# A nanobody against an MpsC domain protein

The target is the Na+-translocating membrane potential-generating system MpsC domain-containing protein.

Target sequence: MAEPQADAQLVSVTSVIANLVVRVTRDATGRGPTQARAYLNGDLVTVVMQDTLTKGEHTLVDFDRKELVLGTRRAFQEAMGPALIAGVEEATGRTVVAFLSSNSVDPDYSVESFILAPQKAALLV

Starting nanobody, numbered sequentially along the chain: QVQLVESGGALVQPGGSLRLSCAASGFSVNSYFKRWYRQAPGKEREWVAGMSSLLGSTSYEDSVKGRFTISRDDARNTVYLQMNSLKPEDTAVYYCNVIKFRSYWGQGTQVTVSS

This is the structural model for those sequences.
């Protein structure tokens, strides 16, 4: 396992996380988002992605079949789970206790959230 | 469909060397994570070494740093663990783990270090 990464450079850690999520998403669905941003606040990591629909998914939304698109997105996110969890754990040096996904097709957003095990703060004097 | 098979485990004397192989079939070892674990009798399985193409890193457990080297050969679809300066404490079953959209494990290969 990689050593826990210090919080001294949060922007660097969040950039690593955004990039790994984008790469895995592209590999799984065939298309990455046009924008992605990661946040690390306390025990929560969130990656927000915009413009994630593939051509096929866009066709289904235009054909009034957004339930199928949402179902397919949940299946892709389940398949991505092992890689995303391992990647976030290595990037943060912390354990992921839950992986949650949410999707919107209009507007086109996808959110990947990771709940981290509480980090013991050093108690002094 | 997907299979990992470890090989190369043997009985060796202290100070000896071994190279373990982990051959994949049904998927590419060019995956996100490639890892070696080991389990000694009566102990929990412990992480030994790992390569992450997703993060671009290679890392080792402290007790094996400088002695063990993880590597891969994409043409042979195989992950390796080169083990040098072996000690009796390295005696264990060694397991290969590869992660992409699933986490796959091999059956293990026995390494025994004794005089």
């Amino acid at each position: 396992m990689a050593e826990p990464q210090a919080d001294a450079q949060l922007v660097s850690v969040t950039s690593v996380i955004a990039n790994l999520v984008v790469r895995v998403t592209r590999d799984a669905t065939g298309r990455g988002p046009t924008q992605a941003r990661a946040y690390l606040n306390g025990d929560l990591v969130t990656v927000v992605m915009q413009d994630t629909l593939t051509k096929g998914e866009h066709t289904l939304v235009d054909f009034d079949r957004k339930e199928l698109v949402l179902g397919t997105r949940r299946a892709f996110q389940e398949a991505m789970g092992p890689a995303l969890i391992a990647g976030v754990e290595e990037a943060t040096g912390r354990t992921v206790v839950a992986f949650l996904s949410s999707n919107s097709v209009d507007p086109d957003y996808s959110v990947e959230s990771f709940i981290l095990a509480p980090q013991k703060a050093a108690l002094l004097v | 469909q997907v299979q990992l098979v470890e090989s190369g485990g043997a009985l060796v004397q202290p100070g000896g060397s071994l190279r373990l192989s982990c051959a994949a079939s049904g998927f590419s070892v060019n995956s996100y994570f490639k890892r070696w674990y080991r389990q000694a009798p009566g102990k929990e399985r412990e992480w030994v070494a790992g390569m992450s193409s997703l993060l671009g890193s290679t890392s080792y457990e402290d007790s094996v740093k400088g002695r063990f080297t993880i590597s891969r050969d994409d043409a042979r679809n195989t992950v390796y663990l080169q083990m040098n300066s072996l000690k009796p404490e390295d005696t264990a079953v060694y397991y290969c783990n590869v992660i992409k959209f699933r986490s796959y494990w091999g059956q293990g290969t026995q390494v025994t270090v004794s005089s």

All structures and all shifts in binding described here come from computation, and none has been checked by measurement.

## The CDR2 edge and the aromatic contacts

What do Ser31Ala and Ser57Thr do to the starting nanobody? Ser31 in CDR1 has no steady contact, and Ser57 in CDR2 grazes the target's Glu90. The predicted effect is positive. Ala31 and Thr57 behave much like the serines, so the contacts do not explain the gain. This mutant becomes the reference, the best design so far, on which further mutants are built and against which they are judged.

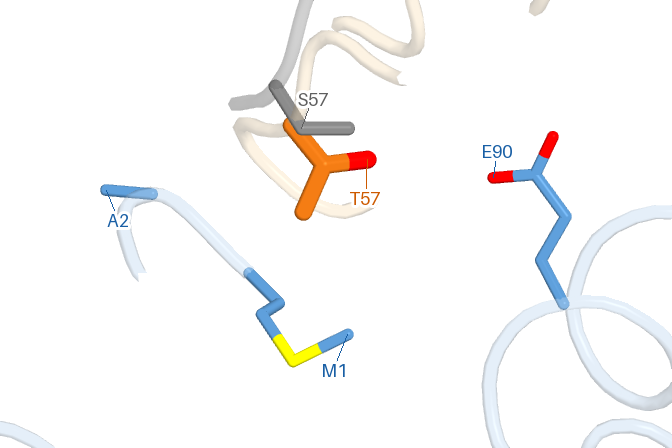
Ser57Thr is shown near target Met1, Ala2 and Glu90, with the old side chain gray, the new one orange and the target's residues blue. Throughout, dashed lines are the polar contacts of just the one model drawn; the text follows the consensus of the predictions, so the two can differ.

How does the reference respond to Tyr32Leu, Leu55His and Phe101Leu? Tyr32 packs against target Val24, Asp27 and Ala83 and hydrogen-bonds to Asp27. Leu55 meets target Leu20 and Glu90, while Phe101 in CDR3 covers target Asp27, Ala28, Ala79 and Met80. The predicted effect is strongly negative, and the mutant cannot be placed reliably on the target. Losing two broad rings and making position 55 more polar probably strips away too much nonpolar contact.

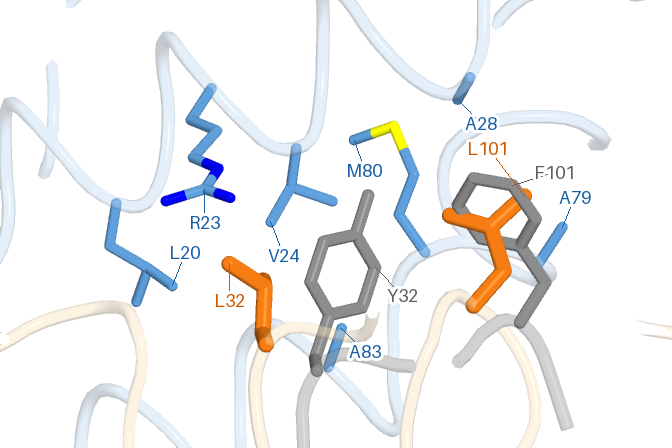
Phe101Leu and Tyr32Leu appear with target Val24, Ala28, Met80 and Ala83.

What about Phe33Tyr with Gly56Ala? Phe33 lies on target Ala83, Ala86, Gly87 and Glu90, and Gly56 has no lasting contact. A large negative effect is predicted, with no trustworthy binding geometry. The added hydroxyl may fit poorly against this flat stretch of helix. Gly56Ala could also contribute, although position 56 has no evident interface role.

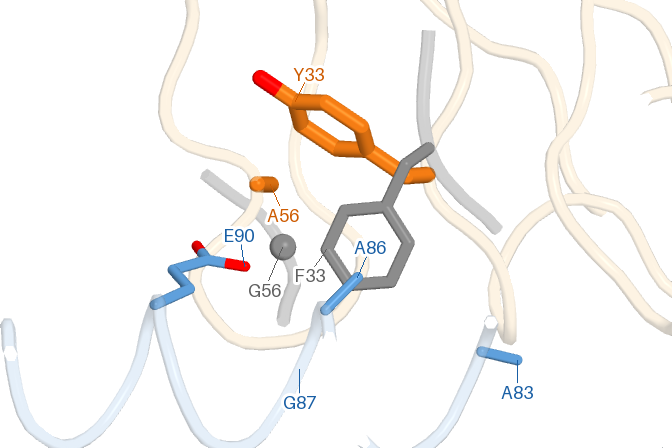
Phe33Tyr and Gly56Ala are drawn with target Ala83, Ala86, Gly87 and Glu90.

## Leu54 and its CDR2 neighbours

What follows from Leu54Val, Gly56Phe and Thr58Tyr? Leu54 rests on target Leu20, Arg23 and Val24, with a backbone hydrogen bond to Arg23. Gly56 and Thr58 make no steady contact. The predicted effect is neutral, so the reference stays. Val54 keeps the hydrogen bond but packs only against Leu20, and Phe101 loses target Asp27. Tyr58 stays clear, while Phe56 leans on Arg23, perhaps making up for the shorter valine.

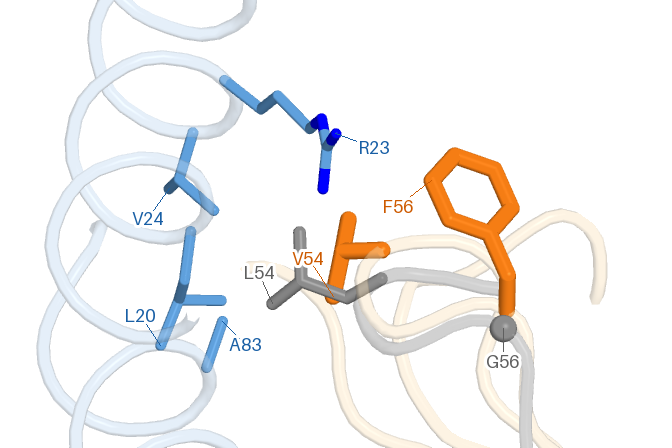
Leu54Val and Gly56Phe are shown beside target Leu20, Arg23 and Val24.

How do Thr57Tyr and Phe101Lys fare? Thr57 only brushes target Glu90, whereas Phe101 spans target Asp27, Ala28, Ala79 and Met80. Here the predicted effect is sharply negative, and no dependable complex emerges. Lysine brings a charge to a mostly nonpolar patch, a likely mismatch despite the nearby Asp27. Tyr57 may also be too bulky.

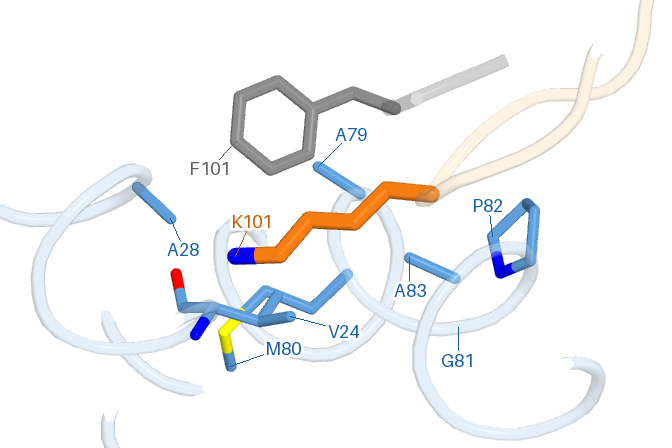
Phe101Lys, laid onto the earlier design's pose, is shown near target Val24, Ala28, Ala79 and Met80.

What happens with Leu54Ile and Thr57Ser? Leu54 contacts target Leu20, Arg23 and Val24, and Thr57 skims target Glu90. Predicted binding is essentially unchanged, and the reference is retained. Ile54 gives up Val24 but keeps the other two contacts and the backbone bond to Arg23, while Ser57 still skims Glu90. Both positions seem to accept close chemical relatives.

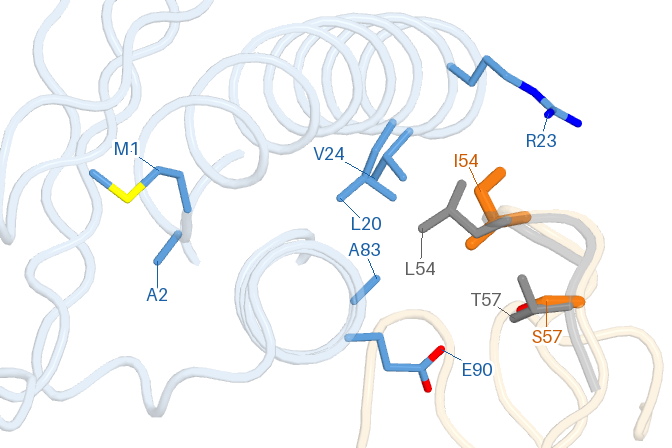
Leu54Ile and Thr57Ser appear with target Leu20, Arg23, Val24 and Glu90.

What comes of Lys34Asn, Ser53Thr and Ser103Asp? Of the original residues, only Ser53 engages the target, through a backbone hydrogen bond to Arg23. This mutant has a positive predicted effect and becomes the reference. Asn34 and Thr53 show no steady contact, and Asp103 just reaches target Pro82. Phe33 loses target Ala83, and Leu54 loses its bond to Arg23. These contacts offer no explanation, and no single substitution can be credited.

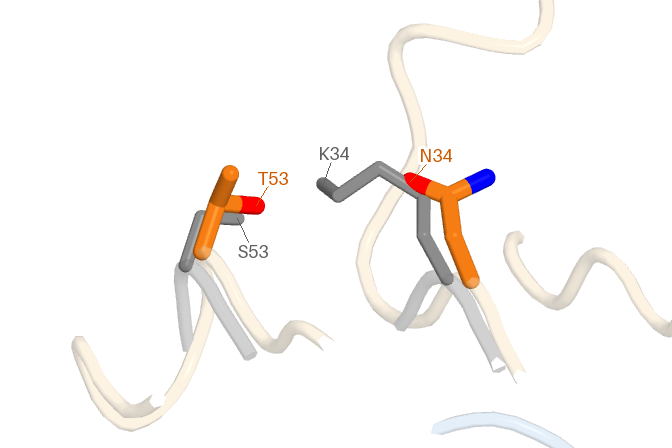
Ser53Thr and Lys34Asn are shown with no target residue close enough to draw.

## CDR1 and CDR3 along the target's helices

How do Phe33Leu, Thr57Phe and Phe101Leu affect the complex? In the current reference, Phe33 sits on target Ala86 and Gly87, Thr57 hydrogen-bonds to target Glu90, and Phe101 covers target Asp27, Ala28, Ala79 and Met80. The prediction is strongly negative, leaving the binding position uncertain. Leucines probably cover these small residues less well than flat rings do, and Phe57 has no hydroxyl to offer Glu90.

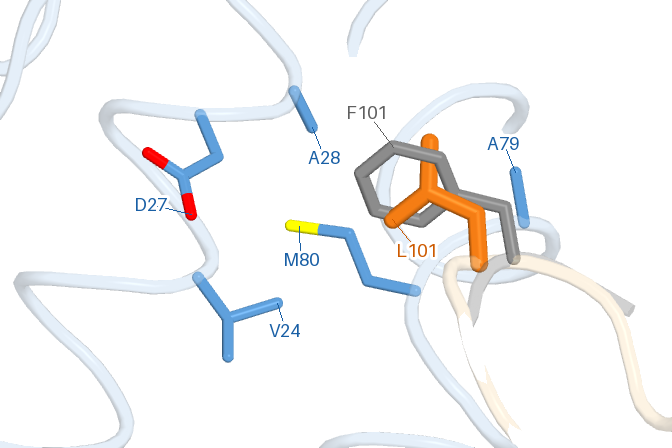
Phe101Leu is drawn among target Val24, Asp27, Ala28, Ala79 and Met80.

And Ile99Asn with Arg102Phe? Ile99 packs against target Pro82, while Arg102 has no regular partner on the target. Their predicted effect is negative by a wide margin. Asn99 merely grazes target Ala83, and Phe102 makes no steady contact. Leu55 gains target Ala91, but Phe101 loses target Ala79. A polar amide is probably a poor partner for the proline ring, though the change at 102 may matter too.

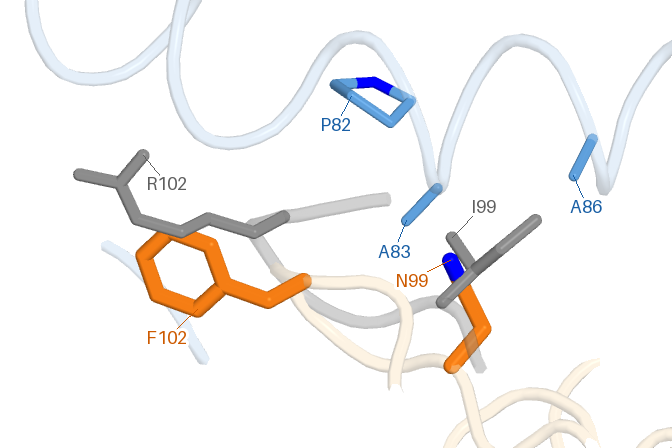
Ile99Asn and Arg102Phe are shown near target Pro82, Ala83 and Ala86.

What results from Tyr32Arg, Leu54Phe and Phe101Leu? Tyr32 touches target Val24 and Ala83 and hydrogen-bonds to Asp27. Leu54 lies on target Leu20, Arg23 and Val24, and Phe101 on target Asp27, Ala28, Ala79 and Met80. A strongly negative effect is predicted. Arg32 keeps Val24 and forms a salt bridge with Asp27, but Leu101 retains only Ala28 and Met80. Phe54 shifts to target Val16, Leu20 and Gly87, and Leu55 loses Leu20. The salt bridge and new contacts from Phe33 and Arg35 apparently cannot offset the disturbed packing.

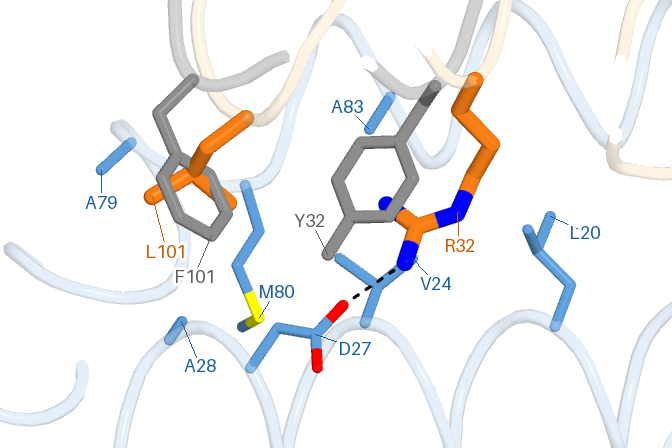
Phe101Leu and Tyr32Arg appear with target Val24, Asp27, Ala28 and Met80.

What if the mutant carries Phe33Val and Arg35Val? Phe33 covers target Ala86 and Gly87, and Arg35 forms a salt bridge with target Glu90. The computed effect is heavily negative. Val33 scarcely reaches Ala86, and Val35 has no steady contact. Ser52 picks up a hydrogen bond to Glu90, but Leu54 loses its packing on the other helix. Shortening both side chains seems to unsettle the wider interface.

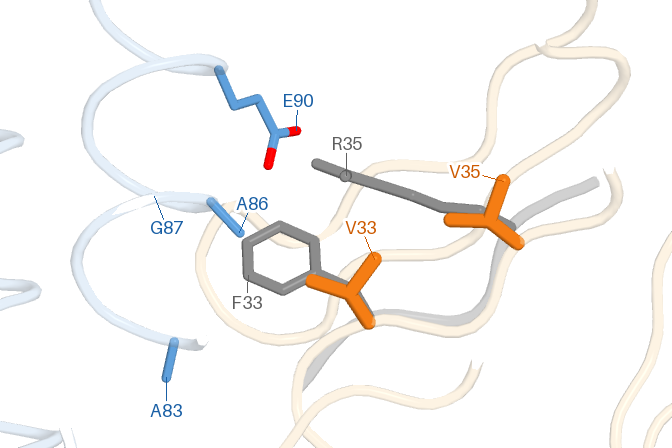
Phe33Val and Arg35Val are drawn beside target Ala83, Ala86, Gly87 and Glu90.

Where do Phe33Glu, Ile99Tyr and Lys100Tyr lead? Phe33 rests on target Ala86 and Gly87, Ile99 meets target Pro82, and Lys100 lightly touches target Ala79, Pro82 and Ala83. The predicted effect is again strongly negative, with no credible docked arrangement. Glu33 would put a negative charge on a nonpolar surface near the target's acidic Glu90, and the tyrosines may crowd Pro82.

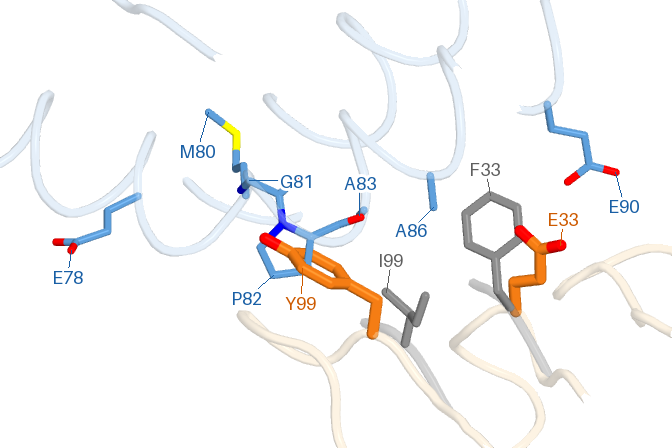
Ile99Tyr and Phe33Glu, laid onto the earlier design's pose, are shown with target Pro82, Ala83, Ala86 and Glu90.

## Position 101 and the surrounding loops

What do Thr58Leu and Phe101Trp bring? Thr58 has no steady contact, and Phe101 packs against target Asp27, Ala28, Ala79 and Met80. The predicted effect is positive, making this mutant the reference. Leu58 remains clear of the target, while Trp101 trades Ala79 for Val24 and keeps the rest. The larger ring plausibly fills the space between the helices better, although Leu58 could help indirectly.

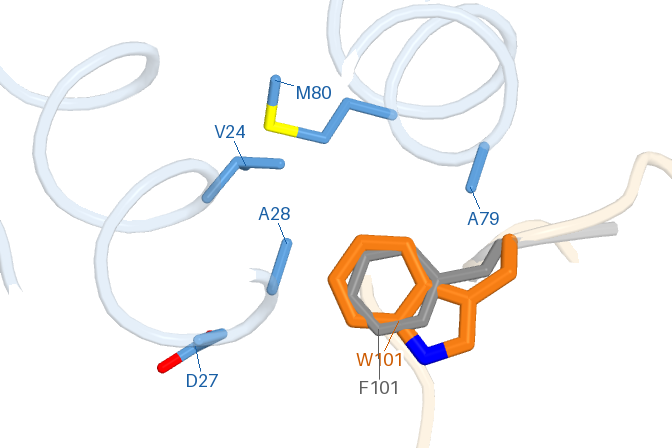
Phe101Trp is shown among target Val24, Asp27, Ala28, Ala79 and Met80.

How does the nanobody take Tyr32Phe and Lys100Tyr? Tyr32 packs against target Val24, Asp27 and Ala83 and hydrogen-bonds to Asp27. Lys100 grazes target Ala79, Pro82 and Ala83. The prediction comes out negative. Both new residues keep the same packing or light contacts, but Phe32 cannot make the hydrogen bond. The missing hydroxyl is the likeliest cause, though Lys100's charge is also gone.

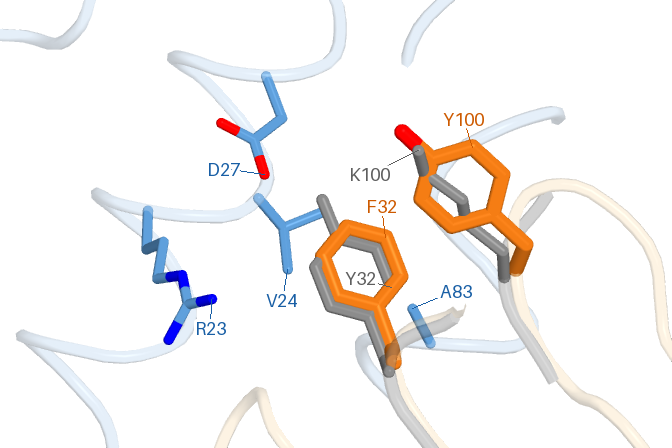
Tyr32Phe and Lys100Tyr appear with target Arg23, Val24, Asp27 and Ala83.

What about pairing Leu54Ile with Trp101Phe? Leu54 contacts target Leu20, Arg23 and Val24, and Trp101 contacts target Val24, Asp27, Ala28 and Met80. A negative effect is predicted. Ile54 keeps its packing and takes over the backbone bond to Arg23 that Thr53 makes in this reference. Phe101 regains target Ala79 but loses Val24 and Asp27, and Lys100 forms a salt bridge with Asp27. Since Ile54 appears in an earlier neutral mutant, the smaller ring is the likelier cause.

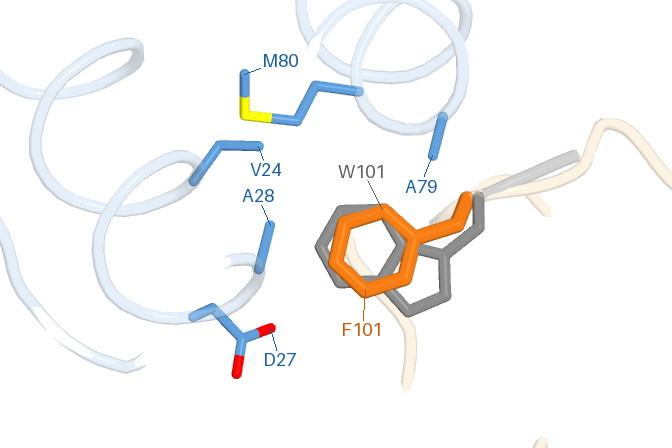
Trp101Phe is drawn with target Val24, Asp27, Ala28, Ala79 and Met80.

What do Ser52Gly and Asp103Asn change? Ser52 brushes target Glu90, and Asp103 brushes target Pro82. For this pair the predicted effect is negative. Gly52 has no steady contact, while Asn103 still brushes Pro82. Such small differences explain little, though glycine may loosen CDR2.

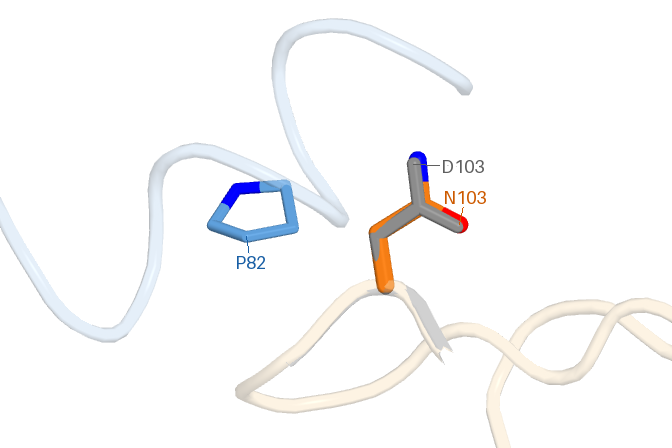
Asp103Asn is shown next to target Pro82.

## Around the target's Glu90

What is the effect of Arg35Ala with Leu54Phe? Arg35 pairs with target Glu90, and Leu54 packs against target Leu20, Arg23 and Val24. The predicted effect is strongly negative. Phe54 keeps those partners, but Ala35 loses the salt bridge. Phe33 and Ser52 gain contacts with Glu90, while Thr53 and Thr57 lose their hydrogen bonds and Leu55 loses Leu20. Both mutants lacking Arg35 are predicted to do much worse, suggesting that the charge pair matters, but so are both carrying Phe54.

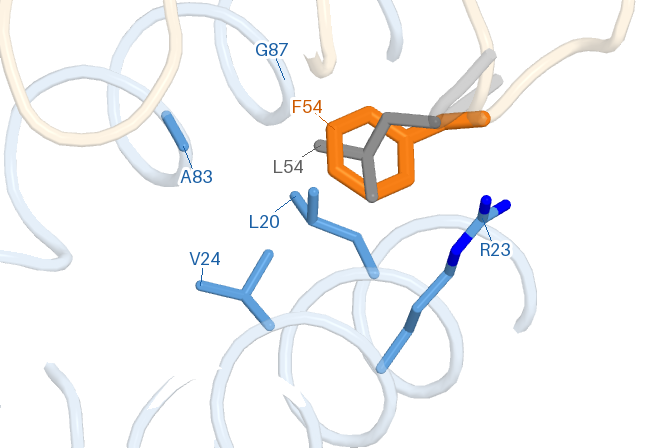
Leu54Phe appears with target Leu20, Arg23, Val24, Ala83 and Gly87.

How do Phe33Arg, Thr57Asn and Ile99Arg play out? Phe33 lies on target Ala86 and Gly87, Thr57 hydrogen-bonds to target Glu90, and Ile99 meets target Pro82. The predicted effect is large and negative, and the model finds no reliable placement. Even with Glu90 nearby, arginines are probably poor replacements on these nonpolar spots.

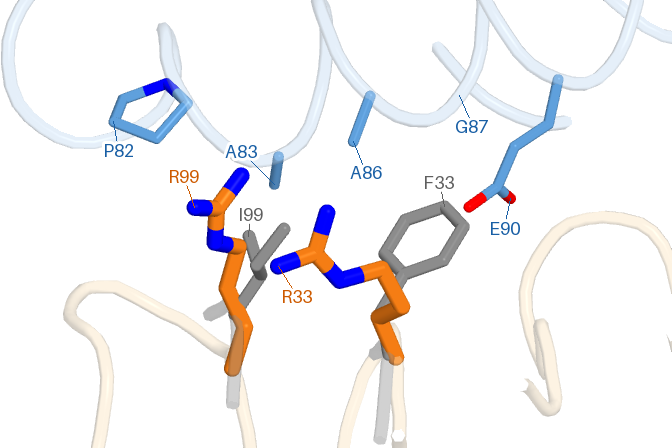
Phe33Arg and Ile99Arg are drawn near target Pro82, Ala86, Gly87 and Glu90.

## The whole interface

The best design carries Ser31Ala, Lys34Asn, Ser53Thr, Ser57Thr, Thr58Leu, Phe101Trp and Ser103Asp. It is predicted to bind far better than the starting nanobody, with a confidently modelled interface.

Its sequence is: QVQLVESGGALVQPGGSLRLSCAASGFSVNAYFNRWYRQAPGKEREWVAGMSTLLGTLSYEDSVKGRFTISRDDARNTVYLQMNSLKPEDTAVYYCNVIKWRDYWGQGTQVTVSS

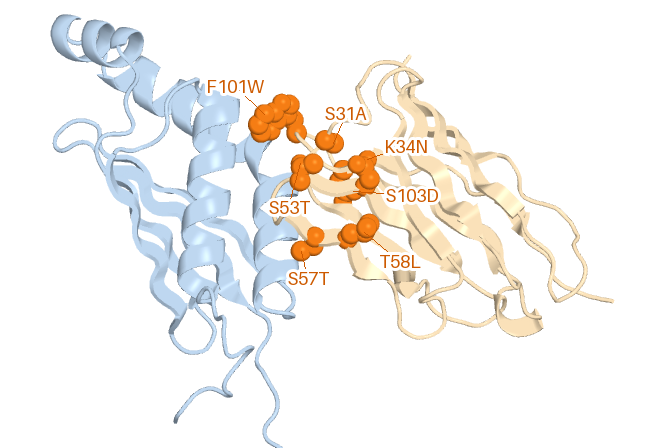
The final complex shows the target in pale blue and the binder in pale orange, with side chains that differ from the start as orange spheres.

The predictions favor a binder that covers this target's helical surface with rings and aliphatic side chains. They favor tryptophan at 101 over target Val24, Asp27, Ala28 and Met80, tyrosine at 32 with its hydroxyl on target Asp27, and phenylalanine at 33 on target Ala86 and Gly87. Leucines at 54 and 55 suit target Leu20, with some latitude for other aliphatic residues at 54, and Ile99 suits target Pro82. The target's Glu90 is best met by Arg35 and a small hydroxyl-bearing residue at 57, while Thr53 adds a backbone bond to target Arg23.

The predictions disfavor mutants that shrink the rings, put charged or polar groups at 33, 99 or 101, remove Arg35, or place an aromatic ring at 54 or 57. Because the substitutions come in groups, each of these preferences remains an inference.